Mutating a minibinder against nitrite reductase

Our target is nitrite reductase [NAD(P)H] from Planctomycetota, or possibly one domain of it: MKDDDELCICFHVSRRKVVQYIRVEKPSRVSQLSQCFGAGTGCGWCRPYLKQLMQQERPESLELPNAEAYASRRIEYRQQHP

We start from this 66-residue minibinder: MRNLVRRFKNVVREDPEMSRKTARTQAYYMVKKYLAEQLGISLSEVSERAIQRLVPMFLRIFDAMQ

Computed backbone of the complex, before any changes:
Amino acid sequence: MKDDDELCICFHVSRRKVVQYIRVEKPSRVSQLSQCFGAGTGCGWCRPYLKQLMQQERPESLELPNAEAYASRRIEYRQQHP
Amino acid sequence: MRNLVRRFKNVVREDPEMSRKTARTQAYYMVKKYLAEQLGISLSEVSERAIQRLVPMFLRIFDAMQ
């Protein structure tokens, strides 16, 4: 996943914006990322990845799927969580 | 609407220490997305007034769960 790829697809929140928010605000809970333009408040797909990013010493270095794979797996997730 | 309330309650249960400020923000974005879907419009087109009319109900639910 590149920096400008959407991590929260529901609200079009990029990886870059999430990483910057984590570095500045240092949230302790995933729910607090709702303050980052609504990240995590939609379909729920991105919440495990948001949690992983928050747990990293260097969140910009976390390996995440490329945008195509990420979006495809989200479609499958949404079919199982309507 | 019942599904939205259920989803909101689930999010609140997942974070027992959620602040009221965070709950308001959760409700805001959940309501915004719900309205966009119901009206068939983009997120940017959703009326702020319409969102703010619905948020207080979710805050009452949050308060009752505390």

At the site, the binder's second helix lies across the target's helical Ser31, Ser34 and Gln35 and a loop surface including Cys10, Phe11, Thr41 and Gly42. Every structure and binding outcome here is a computational estimate, and none has been measured. Each round mutates the working design, meaning the best one so far.

Round 1 is K33F. The binder's Lys33, on the second helix, rests against the target's Cys10, Phe11 and Gly42, near Arg78. The modelled interface improves, and we keep the mutation. Phenylalanine adds contact with the target's Cys43 and Arg78, and binder Glu37 gains a salt bridge to Arg78. Removing a positive charge beside that arginine probably helps.

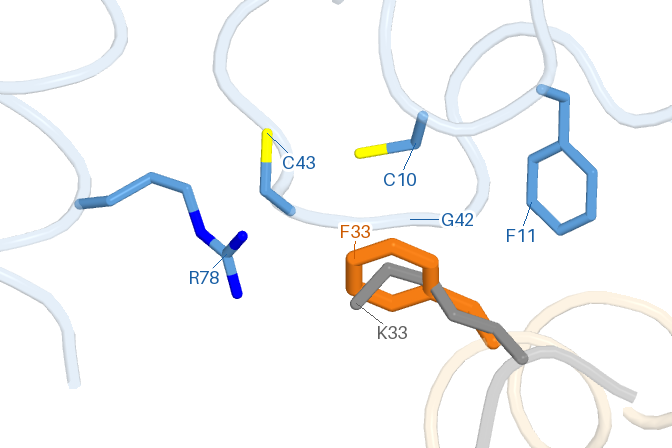
K33F, with the old side chain gray, the new one orange, and target residues including Phe11 and Arg78 blue. The close-ups each come from a single predicted structure, whose polar contacts are dashed; only those that persist from model to model count as bonds in the text.

Round 2 combines D15Y/Y29T/E37A. The binder's loop residue Asp15 meets target Arg29 and Ser31. On its second helix, Tyr29 covers target Phe11, Phe37, Gly38 and Thr41, and Glu37 pairs with target Arg78. Computed binding goes down sharply, and we discard the variant. It cannot be placed reliably, perhaps because it gives up several anchors at once.

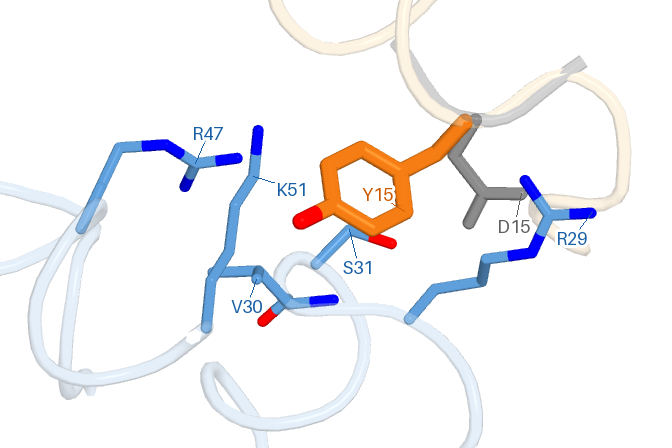
D15Y, overlaid on the earlier design's pose, near target Arg29 and Ser31.

In round 3, V11D replaces a first-helix valine that touches target Arg47. Predicted affinity is much lower, so valine stays. The aspartate forms a salt bridge with Arg47, but binder Glu14 loses its own, suggesting that the two acids compete for one partner.

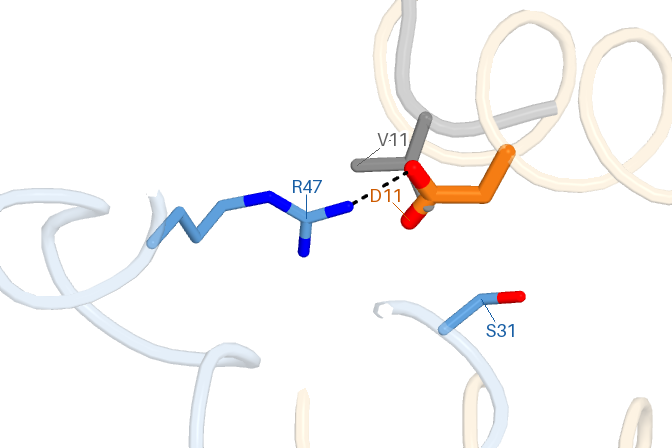
V11D beside target Ser31 and Arg47.

Round 4, E14Y, changes that first-helix glutamate paired with target Arg47. This variant is predicted to bind more weakly and is set aside. Tyrosine finds no lasting contact, so the missing salt bridge is the likely cost.

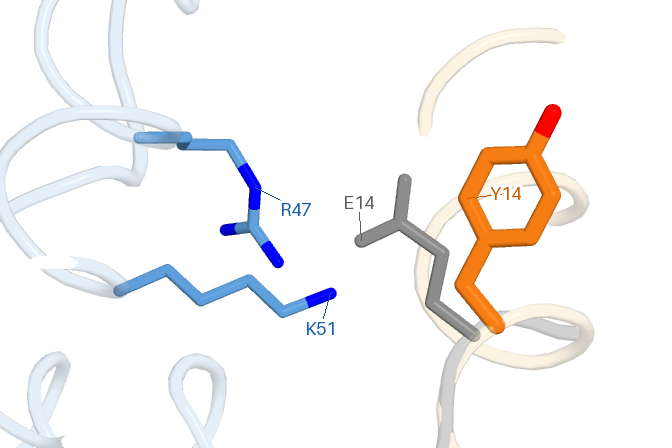
E14Y with target Arg47 and Lys51.

Round 5 brings M18Q/T22V/F33L. The binder's loop residue Met18 grazes target Ser31, its second-helix Thr22 sits against that serine, and its Phe33 covers the target patch around Phe11. Computed binding is essentially unchanged, and the working design stands. Valine adds target Gln32, while leucine lets go of target Cys43 and Arg78. These effects may be small, or may cancel.

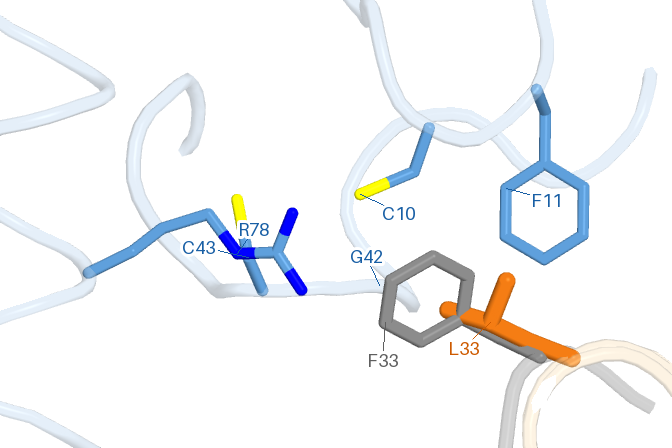
F33L with target Cys10, Phe11, Gly42, Cys43 and Arg78.

Round 6 is Q26F/Y34W/M57F. Binder Gln26, on the second helix, hydrogen-bonds to the target's Ser31 backbone and touches its Ser34. Binder Tyr34 and Met57, on the second and third helices, make no steady target contact. Predicted affinity is higher, and all three mutations go forward. Phe26 spreads over target Ser31, Ser34, Gly40 and Thr41. That broader packing may help, although the other two mutations could contribute from outside the interface.

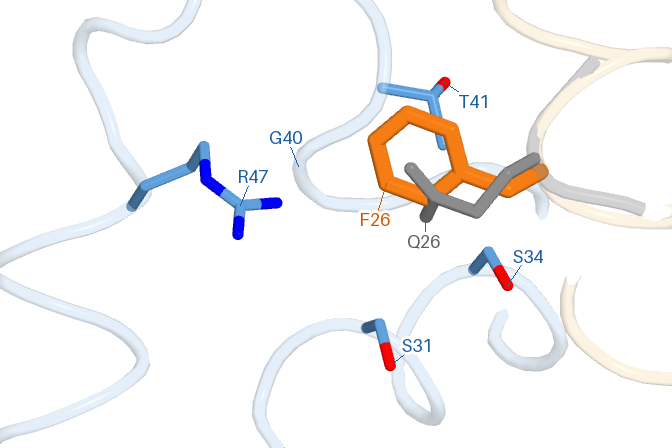
Q26F among target Ser31, Ser34, Gly40 and Thr41.

Round 7 tries V11L, where the binder's valine now only brushes target Ser31 and Arg47. The modelled interface deteriorates badly, and we retain valine. Leucine leans on Arg47, while binder Arg7 shifts its hydrogen bonding from the backbone of target His81 and Pro82 to Gly42. The extra bulk may disturb the first helix, though the contacts hardly explain so large a loss.

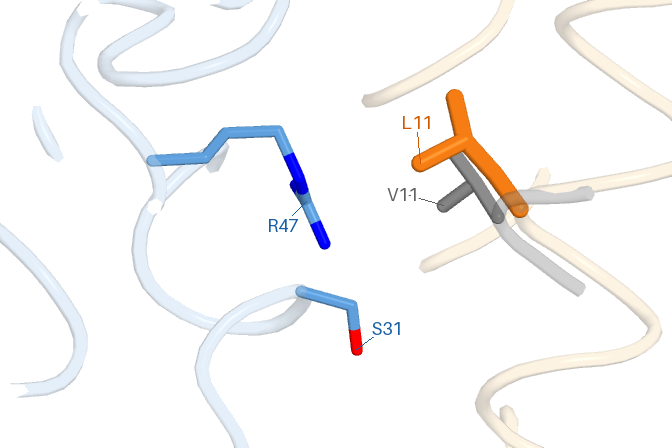
V11L beside target Ser31 and Arg47.

In round 8, E14R/F26R/F33L changes the binder residues that meet target Arg47, the Ser31 region and the Phe11 patch, respectively. By the model, this variant is far less likely to bind, and we drop it. No dependable bound arrangement emerges. Two new arginines near target Arg47 plausibly cause repulsion, but we cannot separate the mutations.

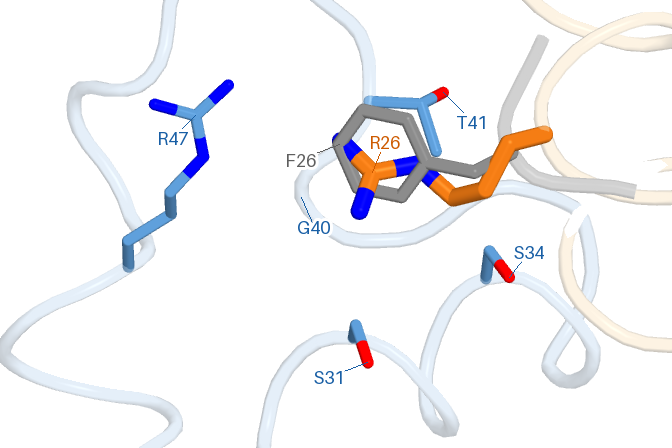
F26R with target Ser31, Ser34 and Arg47.

Round 9, F26N, replaces the ring lying across target Ser31, Ser34, Gly40 and Thr41. Computed binding goes up, and Asn26 joins the working design. It hydrogen-bonds to both Ser34 and the Ser31 backbone, while binder Thr25 regains its hydrogen bond to target Gln35 and binder Met30 returns to target Thr41. A short amide seems to satisfy the serines while letting its neighbors settle.

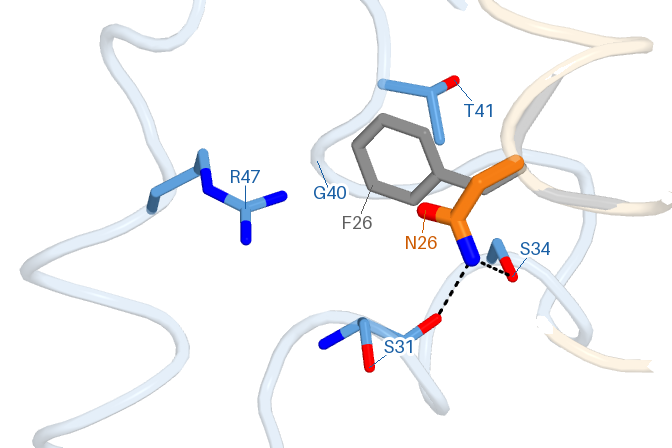
F26N with target Ser31, Ser34 and Thr41.

Round 10 is T22K/Y29W/F33W. Binder Thr22 touches target Ser31, and both aromatic residues touch target Phe11. Predicted affinity is far lower, so we keep none of these. Lysine makes only glancing contact, and binder Thr25 loses packing against target Gln35. Both tryptophans hold the old partners and add new ones, so extra contacts do not guarantee a better fit.

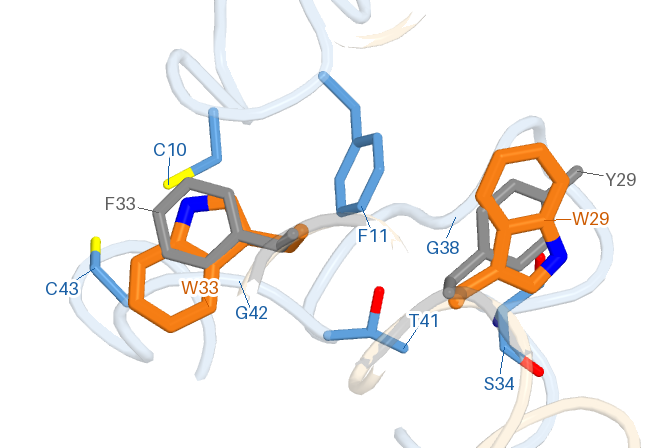
Y29W and F33W around target Phe11, Ser34 and Cys43.

Round 11 tests R13K/F33G/Q38E. Of these binder positions, only Phe33 steadily touches the target, at Cys10, Phe11 and Gly42. Predicted affinity holds about level, and the working design stays as it is. Glycine scarcely reaches Phe11, and the other two remain out of contact. Binder Arg6 gains a hydrogen bond to the target's Pro82 backbone, which might offset the missing ring.

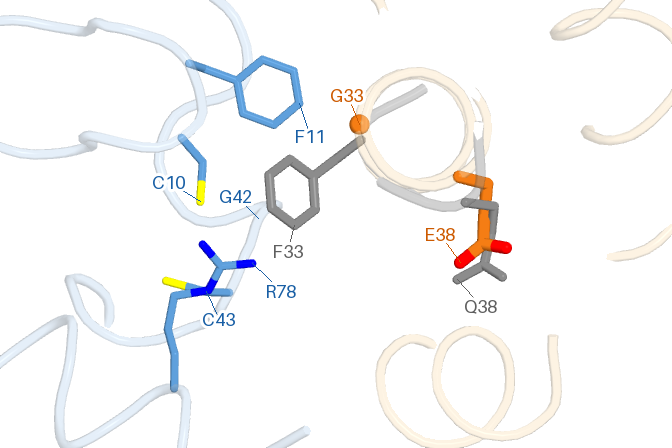
F33G and Q38E with target Phe11 and Arg78.

Round 12, F33T, changes that same ring on the Phe11 patch by itself. Computed binding falls steeply, and phenylalanine remains. Threonine touches only target Gly42. Lost packing cannot be the whole explanation, given the glycine variant; perhaps threonine's branched, polar side chain sits awkwardly in this helix.

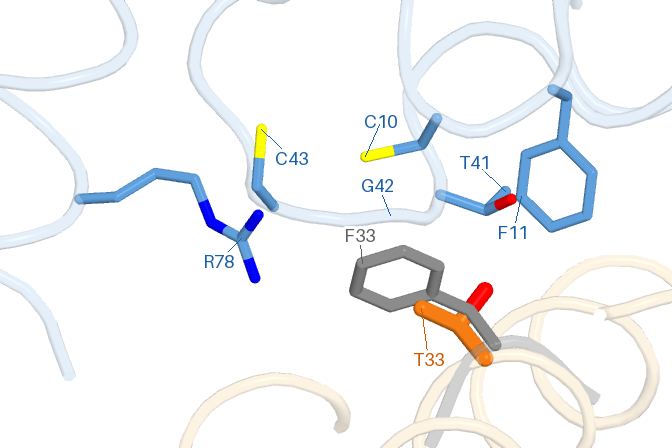
F33T near target Cys10, Phe11 and Gly42.

Round 13 is D15E/Y29F/E37K. Binder Asp15 pairs with target Arg29, binder Tyr29 covers target Phe11 and Phe37, and binder Glu37 pairs with target Arg78. The modelled interface deteriorates, and we leave these behind. Phe29 preserves the ring's contacts, but Glu15 lacks the salt bridge and Lys37 puts a positive charge beside Arg78. The lost charge pairs are the likelier cause.

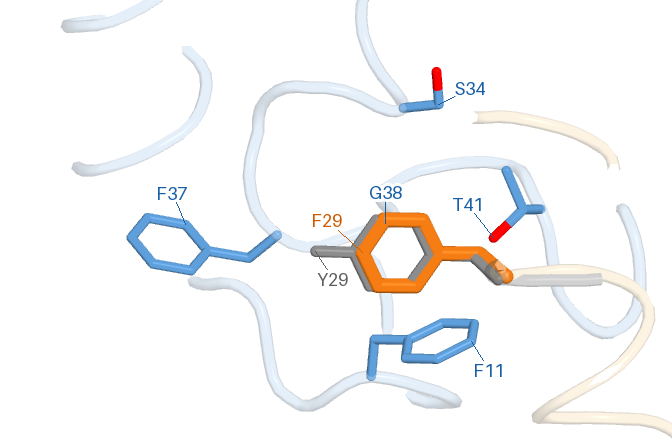
Y29F among target Phe11, Phe37, Gly38 and Thr41.

Round 14, N26Y/Y29N/F33D, replaces the binder's amide at the target serines and both rings on target Phe11. The variant is predicted to bind much more weakly and is discarded. Tyr26 hydrogen-bonds to target Arg47, Asn29 to target Thr41, and Asp33 pairs with target Arg78. Apparently these cannot repay the lost serine hydrogen bonds and aromatic packing.

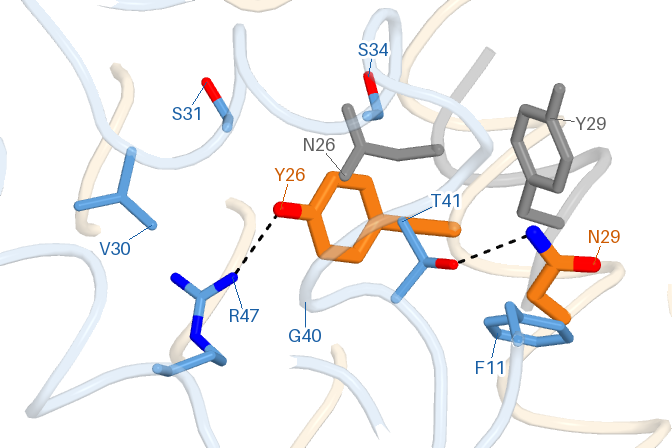
N26Y and Y29N with target Phe11, Ser31, Thr41 and Arg47.

In round 15, N26Q lengthens the amide bonded to target Ser31 and Ser34. Predicted affinity is lower, so we keep asparagine. Glutamine holds the Ser31 backbone bond but merely touches Ser34, suggesting that one extra carbon spoils the geometry.

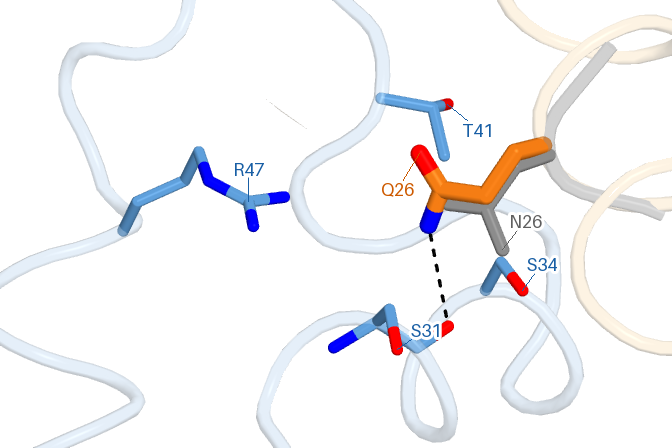
N26Q beside target Ser31 and Ser34.

Round 16 combines E14S/M30Y/E37W, at binder positions contacting target Arg47, Thr41 and Arg78, respectively. Computed binding goes far down, and none is retained. Tyrosine still meets Thr41, but serine and tryptophan only skim the arginines. Losing both salt bridges probably matters most.

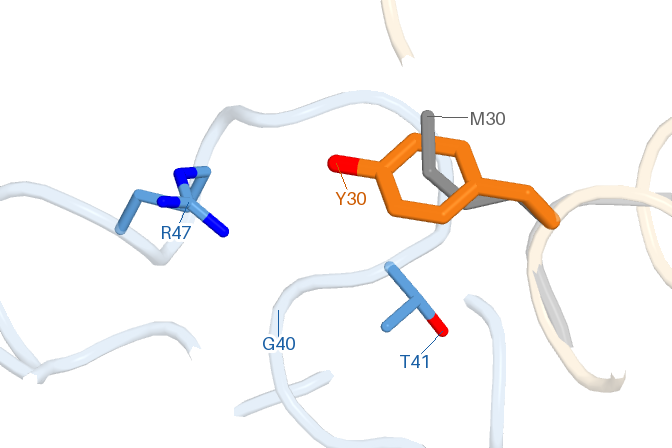
M30Y with target Gly40, Thr41 and Arg47.

Round 17, L43N, changes a binder loop leucine resting on target Phe11. The modelled interface is about as good as before, and leucine stays. Asparagine keeps that contact and adds a hydrogen bond to the target's Cys10 backbone, which may only repay the cost of shedding water.

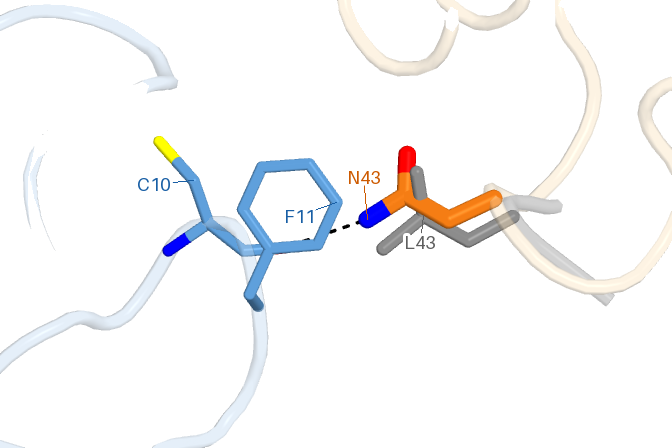
L43N beside target Cys10 and Phe11.

The best design overall carries Q26N/K33F/Y34W/M57F and is predicted to bind much more tightly than our starting point: MRNLVRRFKNVVREDPEMSRKTARTNAYYMVKFWLAEQLGISLSEVSERAIQRLVPFFLRIFDAMQ

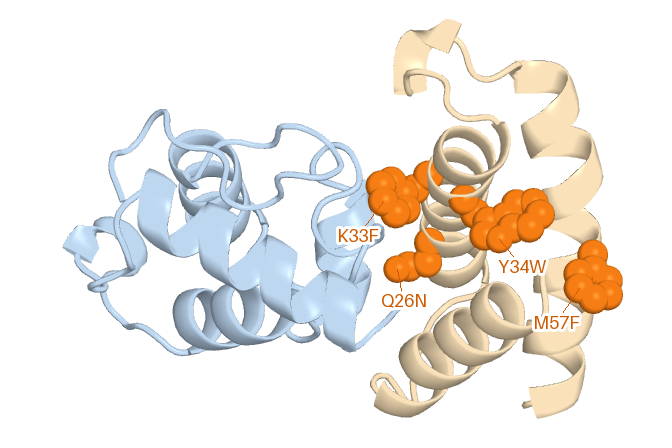
The final complex, with the target pale blue, the binder pale orange, and side chains that differ from the start as orange spheres.

So what does this target want? The predictions favor an interface carried by the binder's second helix, with asparagine at 26 bonding to the target serines, flanked by binder Thr25 and Met30. They favor phenylalanine over lysine or threonine at 33, although leucine and glycine are tolerated alongside other mutations. An aromatic ring at 29 appears to suit target Phe11 and Phe37, though that position is never changed alone.

Around this center, the predictions favor the binder's acidic Glu14, Asp15 and Glu37 facing the target's Arg47, Arg29 and Arg78, with the clearest evidence for Glu14. They prefer valine at binder position 11 to leucine or aspartate. And they argue against placing positive charges beside the target's arginines, or trading those salt bridges for bulk.